Substitutions in a minibinder against an IS110-like transposase domain

The target was the transposase IS110-like N-terminal domain-containing protein from Mycobacteriales.

Target sequence: MAWTLGIDVAVRAEHQATLARDGATVWRGRKFWTRPADLERLWADLDLPDPAELTVVVEPTRNAWIVLAEWFRRHGARVAMVPQIR

Starting binder sequence: HNYIVDEEFMKKASEEDEEEALKVVGKKKLRKLKKKFIKEAIKELGISSESDIASLYVVFDDESNELQLFAYLPSRKLYILDILADKVEEYI

Here is the predicted structure of the unmutated complex.
């Protein structure tokens, strides 16, 4: 089973996350800040059986994604970045 | 196609932001801010020394003038300072 957490990274606003399983949206519109409590709560709400099945995909805004990427990688997930040029 | 984010990628991006922060805040002020931040992180996280911090990142947004410092413990605890660049003097 493949889980994807898409994060629309923000600078002066809450980030927004969308969780998908095997490409189908499970939920969307989850707001959170880059704060320990928010991240721990988000992680607990994901309640994944195996972190290795999670890919976190960041849509970068500036370099605000760096802390999020490190956080999720330290929890066992893969992190990928959407190309910024379109 | 998406890029895989690994440690080298994150480190390079943070180093670029630190170079931008130096231009705005100044080398002396940034050094003082880092020292104070580390001291506060040690106290808040209950660790013995700076060497116990697993990762330290500097992130700077020159559009909003926001400077962020992040410190990770080996226990995965995260300590954050988020400050406007023009307020660094008041914080130090």
């Amino acid at each position: 089973m493949a889980w994807t957490l898409g994060i629309d990274v923000a600078v002066r606003a809450e980030h927004q996350a969308t969780l998908a399983r095997d490409g189908a949206t499970v939920w969307r519109g989850r707001k959170f800040w880059t704060r320990p409590a928010d991240l721990e709560r988000l992680w607990a709400d994901l309640d994944l059986p195996d972190p290795a099945e999670l890919t976190v995909v960041v849509e970068p805004t500036r370099n605000a994604w760096i802390v999020l990427a490190e956080w999720f990688r330290r929890h066992g997930a893969r992190v990928a970045m959407v190309p910024q040029i379109r | 196609h998406n890029y895989i984010v690994d440690e080298e990628f994150m480190k390079k991006a943070s180093e670029e932001d630190e170079e931008e922060a130096l231009k705005v805040v100044g080398k002396k002020k940034l050094r003082k801010l880092k020292k104070k931040f580390i001291k506060e992180a040690i106290k808040e996280l209950g660790i013995s020394s700076e060497s116990d911090i697993a990762s330290l990142y500097v992130v700077f947004d020159d559009e909003s003038n926001e400077l962020q410092l992040f410190a990770y413990l080996p226990s995965r605890k995260l300590y954050i300072l988020d400050i406007l660049a023009d307020k660094v003097e008041e914080y130090i």

All complexes described here were modeled, and all binding outcomes were predicted from them, not measured.

Trial 1. On changing binder alanine 54 to serine, predicted binding suffered. Ala54, in the first strand, had only grazed target Arg74, whereas the serine formed a hydrogen bond with it. Elsewhere, binder Val5 gained contact with target Met81, and binder Leu78 lost contact with target Pro36. The new bond may not have repaid the cost of taking polar groups out of water. The starting design remained the parent sequence.

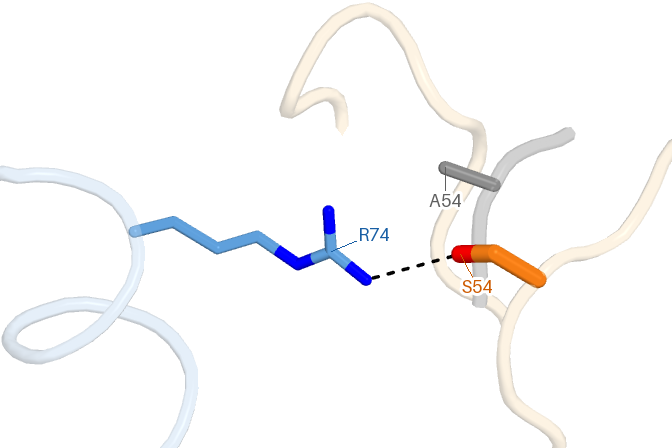
Binder alanine 54 to serine beside target Arg74, with the old side chain in gray, the new one in orange and the target residue in blue. These views use one predicted model apiece and draw its polar contacts as dashes; a bond that most other predictions lack is treated as absent in the text.

Trial 2. Predicted binding by the tyrosine 72 to phenylalanine variant far surpassed that of the parent sequence. In the second strand, Tyr72 had rested against target Glu70, Trp71 and Arg74 and hydrogen-bonded to the backbone of Val67 and Trp71. Phenylalanine gave up those bonds and nestled against all four residues. This helical surface apparently suited a plain aromatic ring better than one carrying a hydroxyl. The substitution was kept.

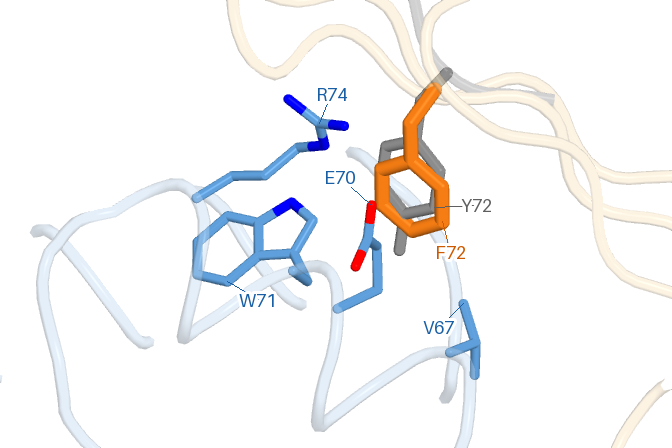
Binder tyrosine 72 to phenylalanine, with target Val67, Glu70, Trp71 and Arg74.

Trial 3. Aspartate 17 to alanine, tyrosine 57 to isoleucine and arginine 76 to glycine were together computed to be favorable. In the binder's first helix, Ala17 still touched target Asn63, while the hydrogen bond to that residue passed to binder Glu20. In the first strand, Ile57 retained contact with target Ile66 and Glu70 without the tyrosine's hydrogen bond to Glu70. In the third strand, Gly76 exchanged contacts with target Arg74 and His75 for a backbone hydrogen bond to Trp71. No single substitution could be credited, and all three entered the parent sequence.

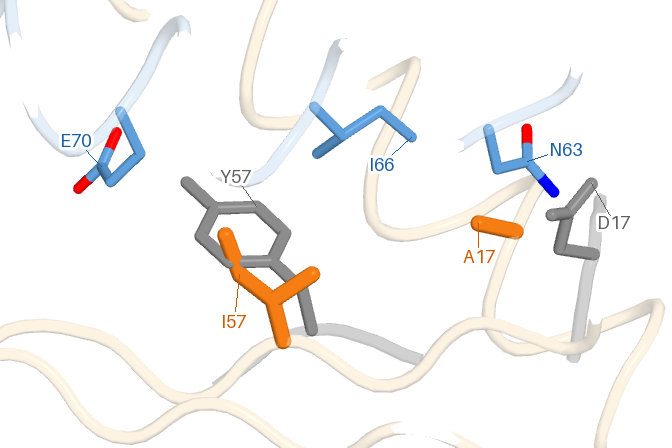
Binder tyrosine 57 to isoleucine and aspartate 17 to alanine, with target Asn63, Ile66 and Glu70.

Trial 4. What histidine 1 to tryptophan, alanine 54 to glutamate and isoleucine 80 to tryptophan did to predicted binding was weaken it greatly. Binder position 1 stayed peripheral, and Glu54 formed a salt bridge with target Arg74. In the third strand, Ile80 had leaned on target Pro36, but Trp80 only brushed target Thr34, and binder Leu78 parted from target Trp71. A poor fit of the bulky indole was plausible, though the substitutions were not tested separately. None was kept.

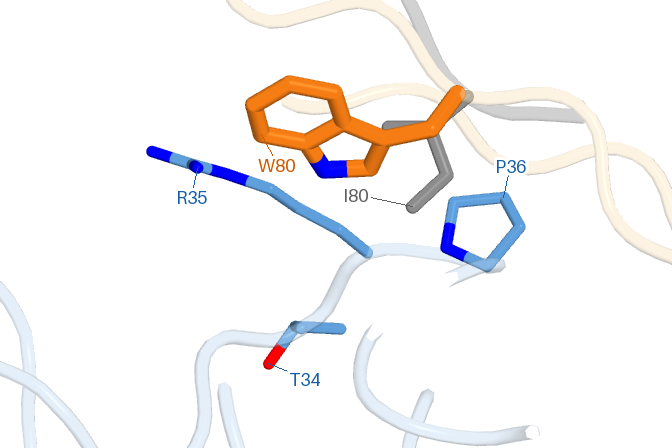
Binder isoleucine 80 to tryptophan, with target Thr34, Arg35 and Pro36.

Trial 5. As for isoleucine 4 to tryptophan, modeled binding was essentially unaffected. This residue of the binder's opening loop went from skimming target Val79 and Ala80 to lying across both, along with Thr55 and Arg78. Binder Met10 meanwhile lost contact with target Arg73. Covering more surface brought no evident benefit, and Ile4 stayed.

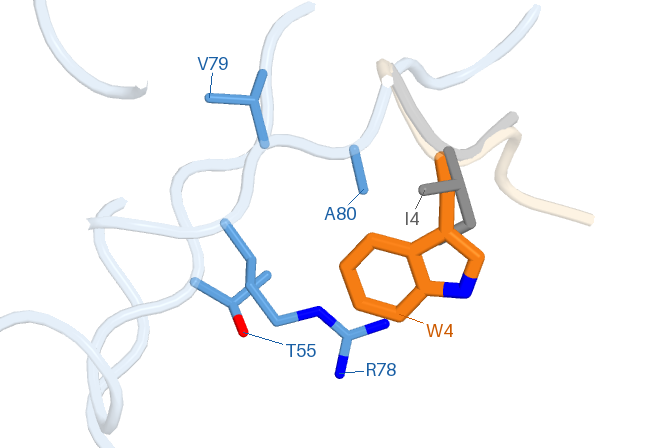
Binder isoleucine 4 to tryptophan, with target Thr55, Arg78, Val79 and Ala80.

Trial 6. Computed binding by the phenylalanine 70 to alanine variant exceeded that of the parent sequence. Both side chains reached target Val67 from the second strand. With the ring gone, binder Val59 met target Ile66, binder Asp61 met target Val11, and binder Gln68 met target Val67. The smaller residue probably let the surrounding sheet settle against the target. Ala70 was carried forward.

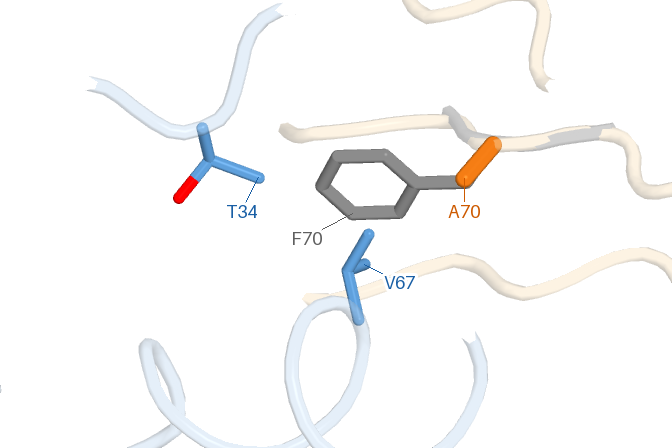
Binder phenylalanine 70 to alanine, with target Thr34 and Val67.

Trial 7. Valine 5 to isoleucine, aspartate 61 to lysine and leucine 73 to isoleucine had no clear predicted effect as a group. In the opening loop, Ile5 preserved the valine's backbone hydrogen bonds and its contacts with target Trp65, Val79 and Ala80, and added Met81. In the first strand, Lys61 lost the salt bridge to target Arg62, while binder position 73 remained marginal. A gain might have offset a loss, or each change might have mattered little. The parent sequence stood.

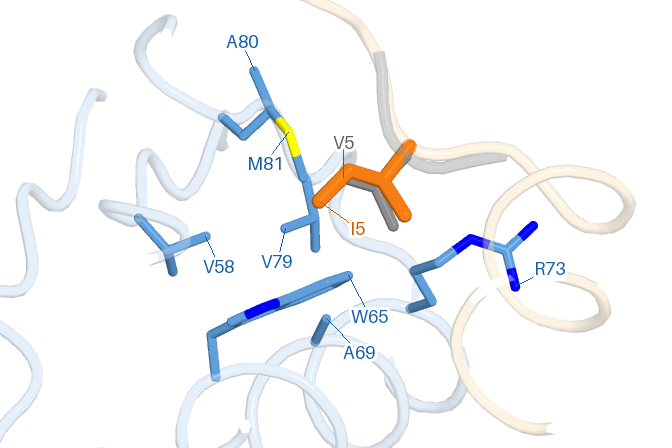
Binder valine 5 to isoleucine, with target residues including Trp65, Arg73, Val79, Ala80 and Met81.

Trial 8. What valine 59 to methionine did to expected binding was leave it much as it was. From the first strand, either side chain lay against target Asn63 and Ile66, so the added length found no new partner. Some contacts elsewhere lapsed, including that of binder Gln68 with target Val67. Valine was retained.

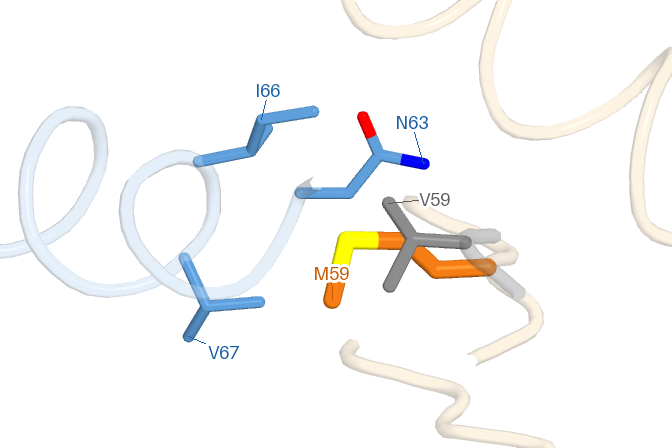
Binder valine 59 to methionine, with target Asn63, Ile66 and Val67.

Trial 9. In the case of alanine 17 to phenylalanine, predicted binding hardly moved. The helical alanine lay at the fringe of target Asn63 and Ile66, and the ring engaged both as well as Trp65. However, binder Val5 lost its contact with target Trp65 and its backbone hydrogen bond to target Arg73, suggesting that the helix gained at the opening loop's expense. The substitution was set aside.

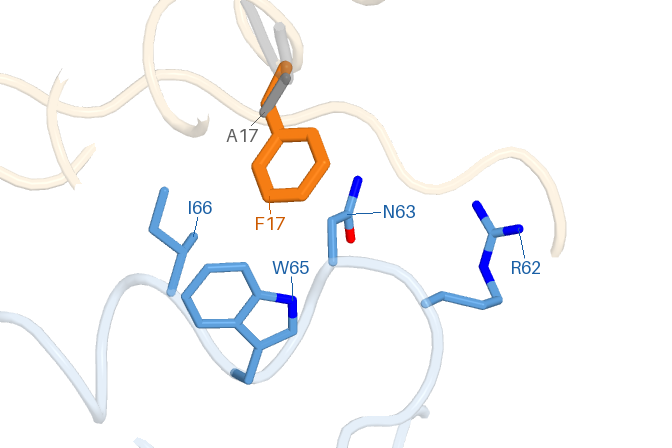
Binder alanine 17 to phenylalanine, with target Arg62, Asn63, Trp65 and Ile66.

Trial 10. Modeled binding by the methionine 10 to arginine variant resembled that of the parent sequence. Met10, in the first helix, had touched target Ile66, Glu70 and Arg73. Arginine kept the first two contacts and made a salt bridge with Glu70, but placed its positive charge near that of Arg73. Attraction and repulsion may have roughly canceled. Methionine stayed.

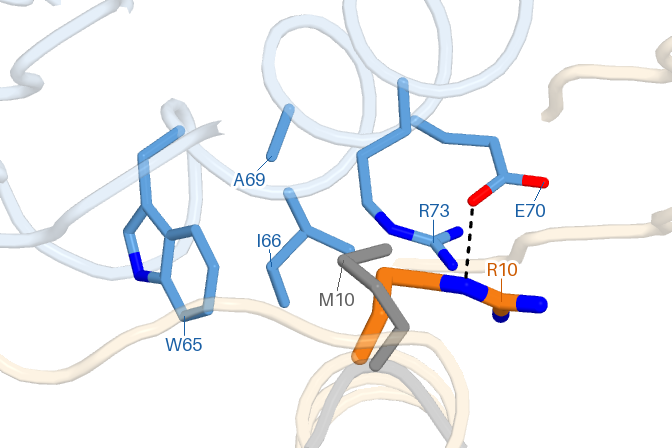
Binder methionine 10 to arginine, with target Trp65, Ile66, Ala69, Glu70 and Arg73.

Trial 11. Valine 59 to glutamate was computed to be about neutral toward the target. The glutamate remained against target Asn63 but left the nonpolar Ile66, and the salt bridge between binder Asp62 and target Arg62 disappeared as binder Glu63 came against that arginine. The contacts did not explain why these losses cost so little. The parent sequence was unchanged.

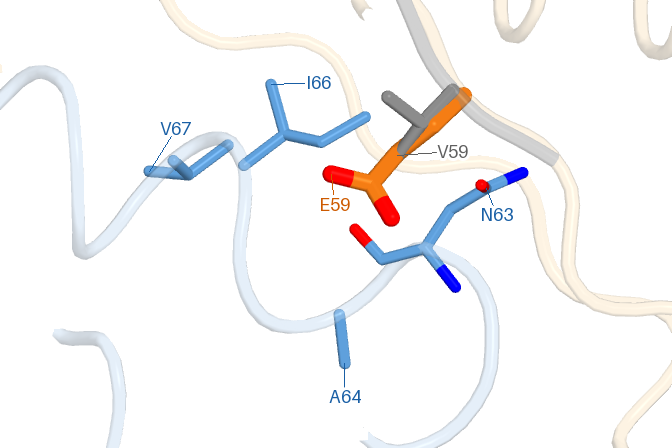
Binder valine 59 to glutamate, with target Asn63, Ala64, Ile66 and Val67.

Trial 12. What phenylalanine 72 to arginine did to predicted binding was weaken it severely. The arginine formed a salt bridge with target Glu70, but abandoned the ring's contacts with target Val67 and Trp71 and brought like charge close to target Arg74. Binder Asp61 also lost its salt bridge to target Arg62. Taken with the tyrosine comparison, this suggested that nonpolar contact was worth more here than polar bonding. Phe72 was retained.

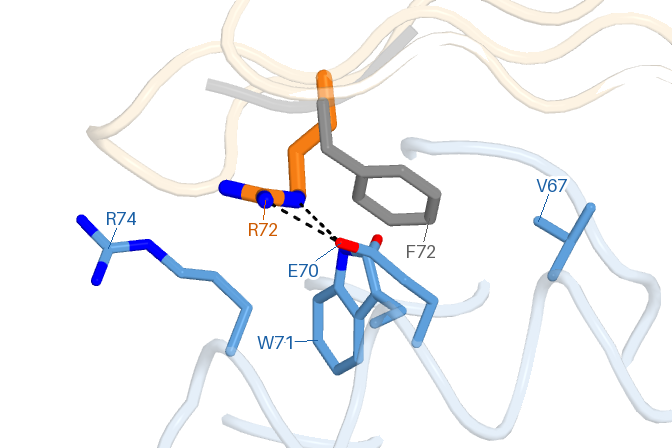
Binder phenylalanine 72 to arginine, with target Val67, Glu70, Trp71 and Arg74.

Trial 13. With aspartate 61 to threonine, expected binding was largely unaffected. Threonine maintained the contact with target Val11 but could not form the salt bridge to target Arg62, which binder Glu63 now touched. As with the earlier lysine, that bridge seemed dispensable, perhaps because other acidic binder residues lay next to it. Asp61 stayed.

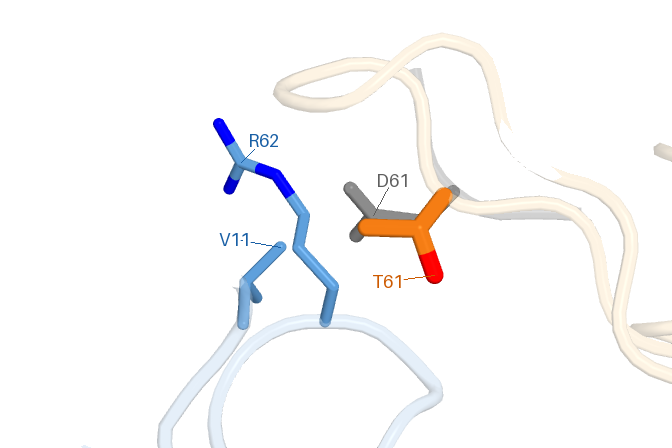
Binder aspartate 61 to threonine, with target Val11 and Arg62.

Trial 14. Predicted binding by the variant combining aspartate 62 to serine, serine 75 to asparagine and leucine 78 to alanine was close to that of the parent sequence. In the binder's loops, Ser62 gave up the salt bridge to target Arg62, and position 75 remained at the margin of target Arg74 and His75. In the third strand, Ala78 scarcely reached target Pro36 and Trp71, where leucine had rested. New contacts, including binder Ile80 with target Thr34, may have compensated. The set was not adopted.

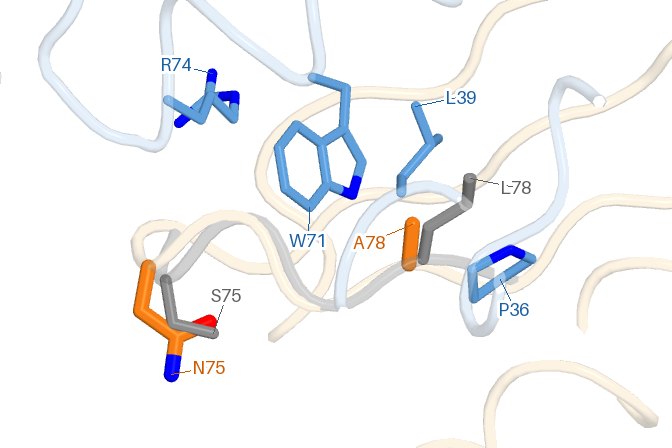
Binder leucine 78 to alanine and serine 75 to asparagine, with target Pro36, Leu39, Trp71 and Arg74.

Trial 15. Valine 59 to leucine, phenylalanine 60 to tyrosine and leucine 73 to lysine together had no appreciable effect on modeled binding. Leu59 met target Asn63 and Ile66 as valine had. Its neighbor Tyr60 lost a faint contact with Asn63, and Lys73, in the second strand, only skirted target Arg74, as leucine had. A conservative exchange and two peripheral ones presumably altered little. None was carried forward.

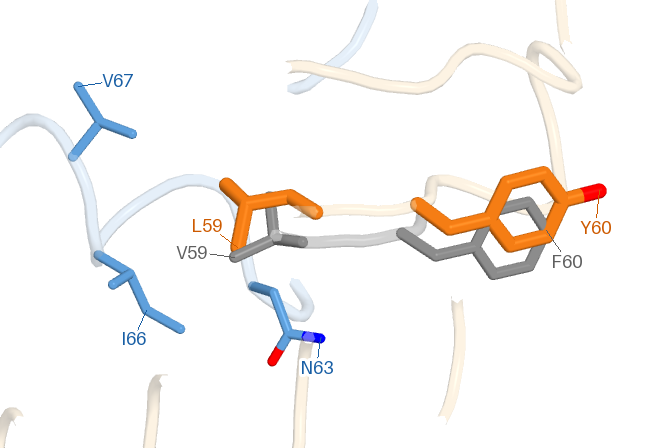
Binder valine 59 to leucine and phenylalanine 60 to tyrosine, with target Asn63, Ile66 and Val67.

Trial 16. The effect of isoleucine 57 to methionine was to leave computed binding about where it was. Both residues fitted against target Ile66, Val67 and Glu70, although binder Ser55 lost its hydrogen bond to Glu70. The site appeared to accept a branched or an unbranched nonpolar chain of this size. Isoleucine was kept.

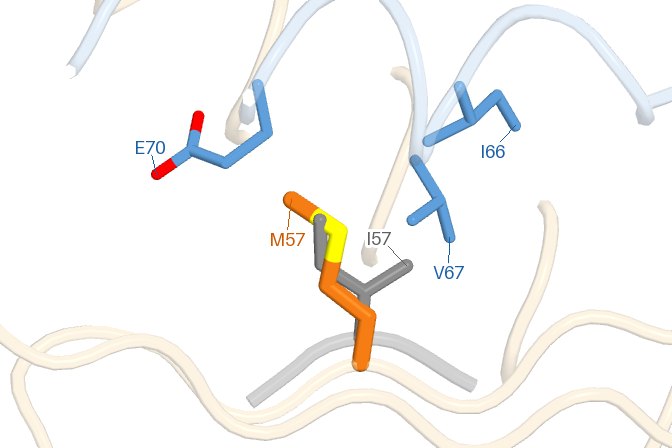
Binder isoleucine 57 to methionine, with target Ile66, Val67 and Glu70.

Trial 17. Predicted binding by the glycine 76 to asparagine variant trailed that of the parent sequence. Gly76 by now made only glancing contact with target Trp71, Arg74 and His75. Asparagine pressed against the latter two and hydrogen-bonded to the backbone of Arg74, but binder Met10 lost contact with target Arg73, and binder Ser55 lost its bond to target Glu70. A side chain here may have nudged the binder from its preferred seating. Glycine remained.

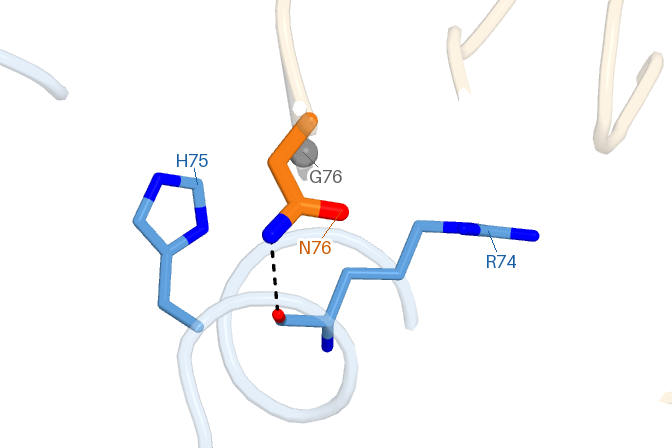
Binder glycine 76 to asparagine, with target Arg74 and His75.

The best design overall was the parent sequence established in trial 6. It carried aspartate 17 to alanine, tyrosine 57 to isoleucine, phenylalanine 70 to alanine, tyrosine 72 to phenylalanine and arginine 76 to glycine. Its predicted binding was far better than that of the starting design, and its interface was modeled with confidence.

Final binder sequence: HNYIVDEEFMKKASEEAEEEALKVVGKKKLRKLKKKFIKEAIKELGISSESDIASLIVVFDDESNELQLAAFLPSGKLYILDILADKVEEYI

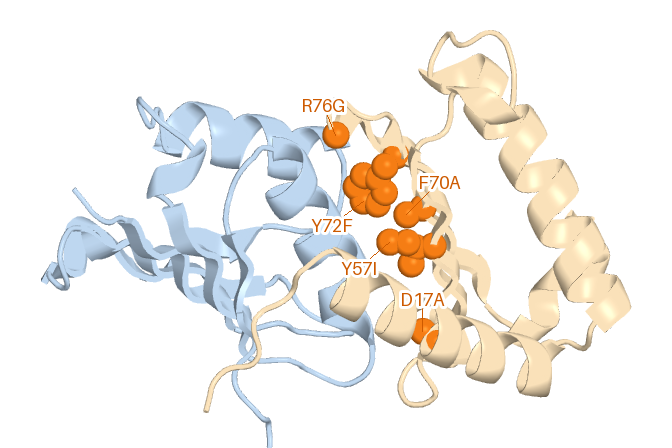
The whole final complex, with the target in pale blue, the binder in pale orange and the side chains that differ from the start as orange spheres.

The predictions favored a binder that laid a largely nonpolar sheet surface against the target helix bearing Ile66, Val67, Glu70, Trp71 and Arg74. The strongest preference was for phenylalanine at binder position 72, over both tyrosine and arginine. Small residues were favored nearby, alanine at 70 and glycine at 76, while position 57 accepted isoleucine or methionine. The best design also held target Met81 and Val79 through backbone hydrogen bonds from binder Tyr3 and Val5, covered target Trp65 with binder Val5, Phe9 and Ala13, and set binder Leu78 and Ile80 against target Pro36. Binder position 59 tolerated varied side chains, and either salt bridge to target Arg62 appeared expendable.

The predictions argued against polar or charged groups at binder position 72, a bulky ring at 70, asparagine at 76, serine at 54 and, less certainly, tryptophan at 80. Larger aromatic residues at 4 and 17 offered no advantage. Above all, they favored a close nonpolar fit over additional side-chain hydrogen bonds or salt bridges to target Glu70 and Arg74.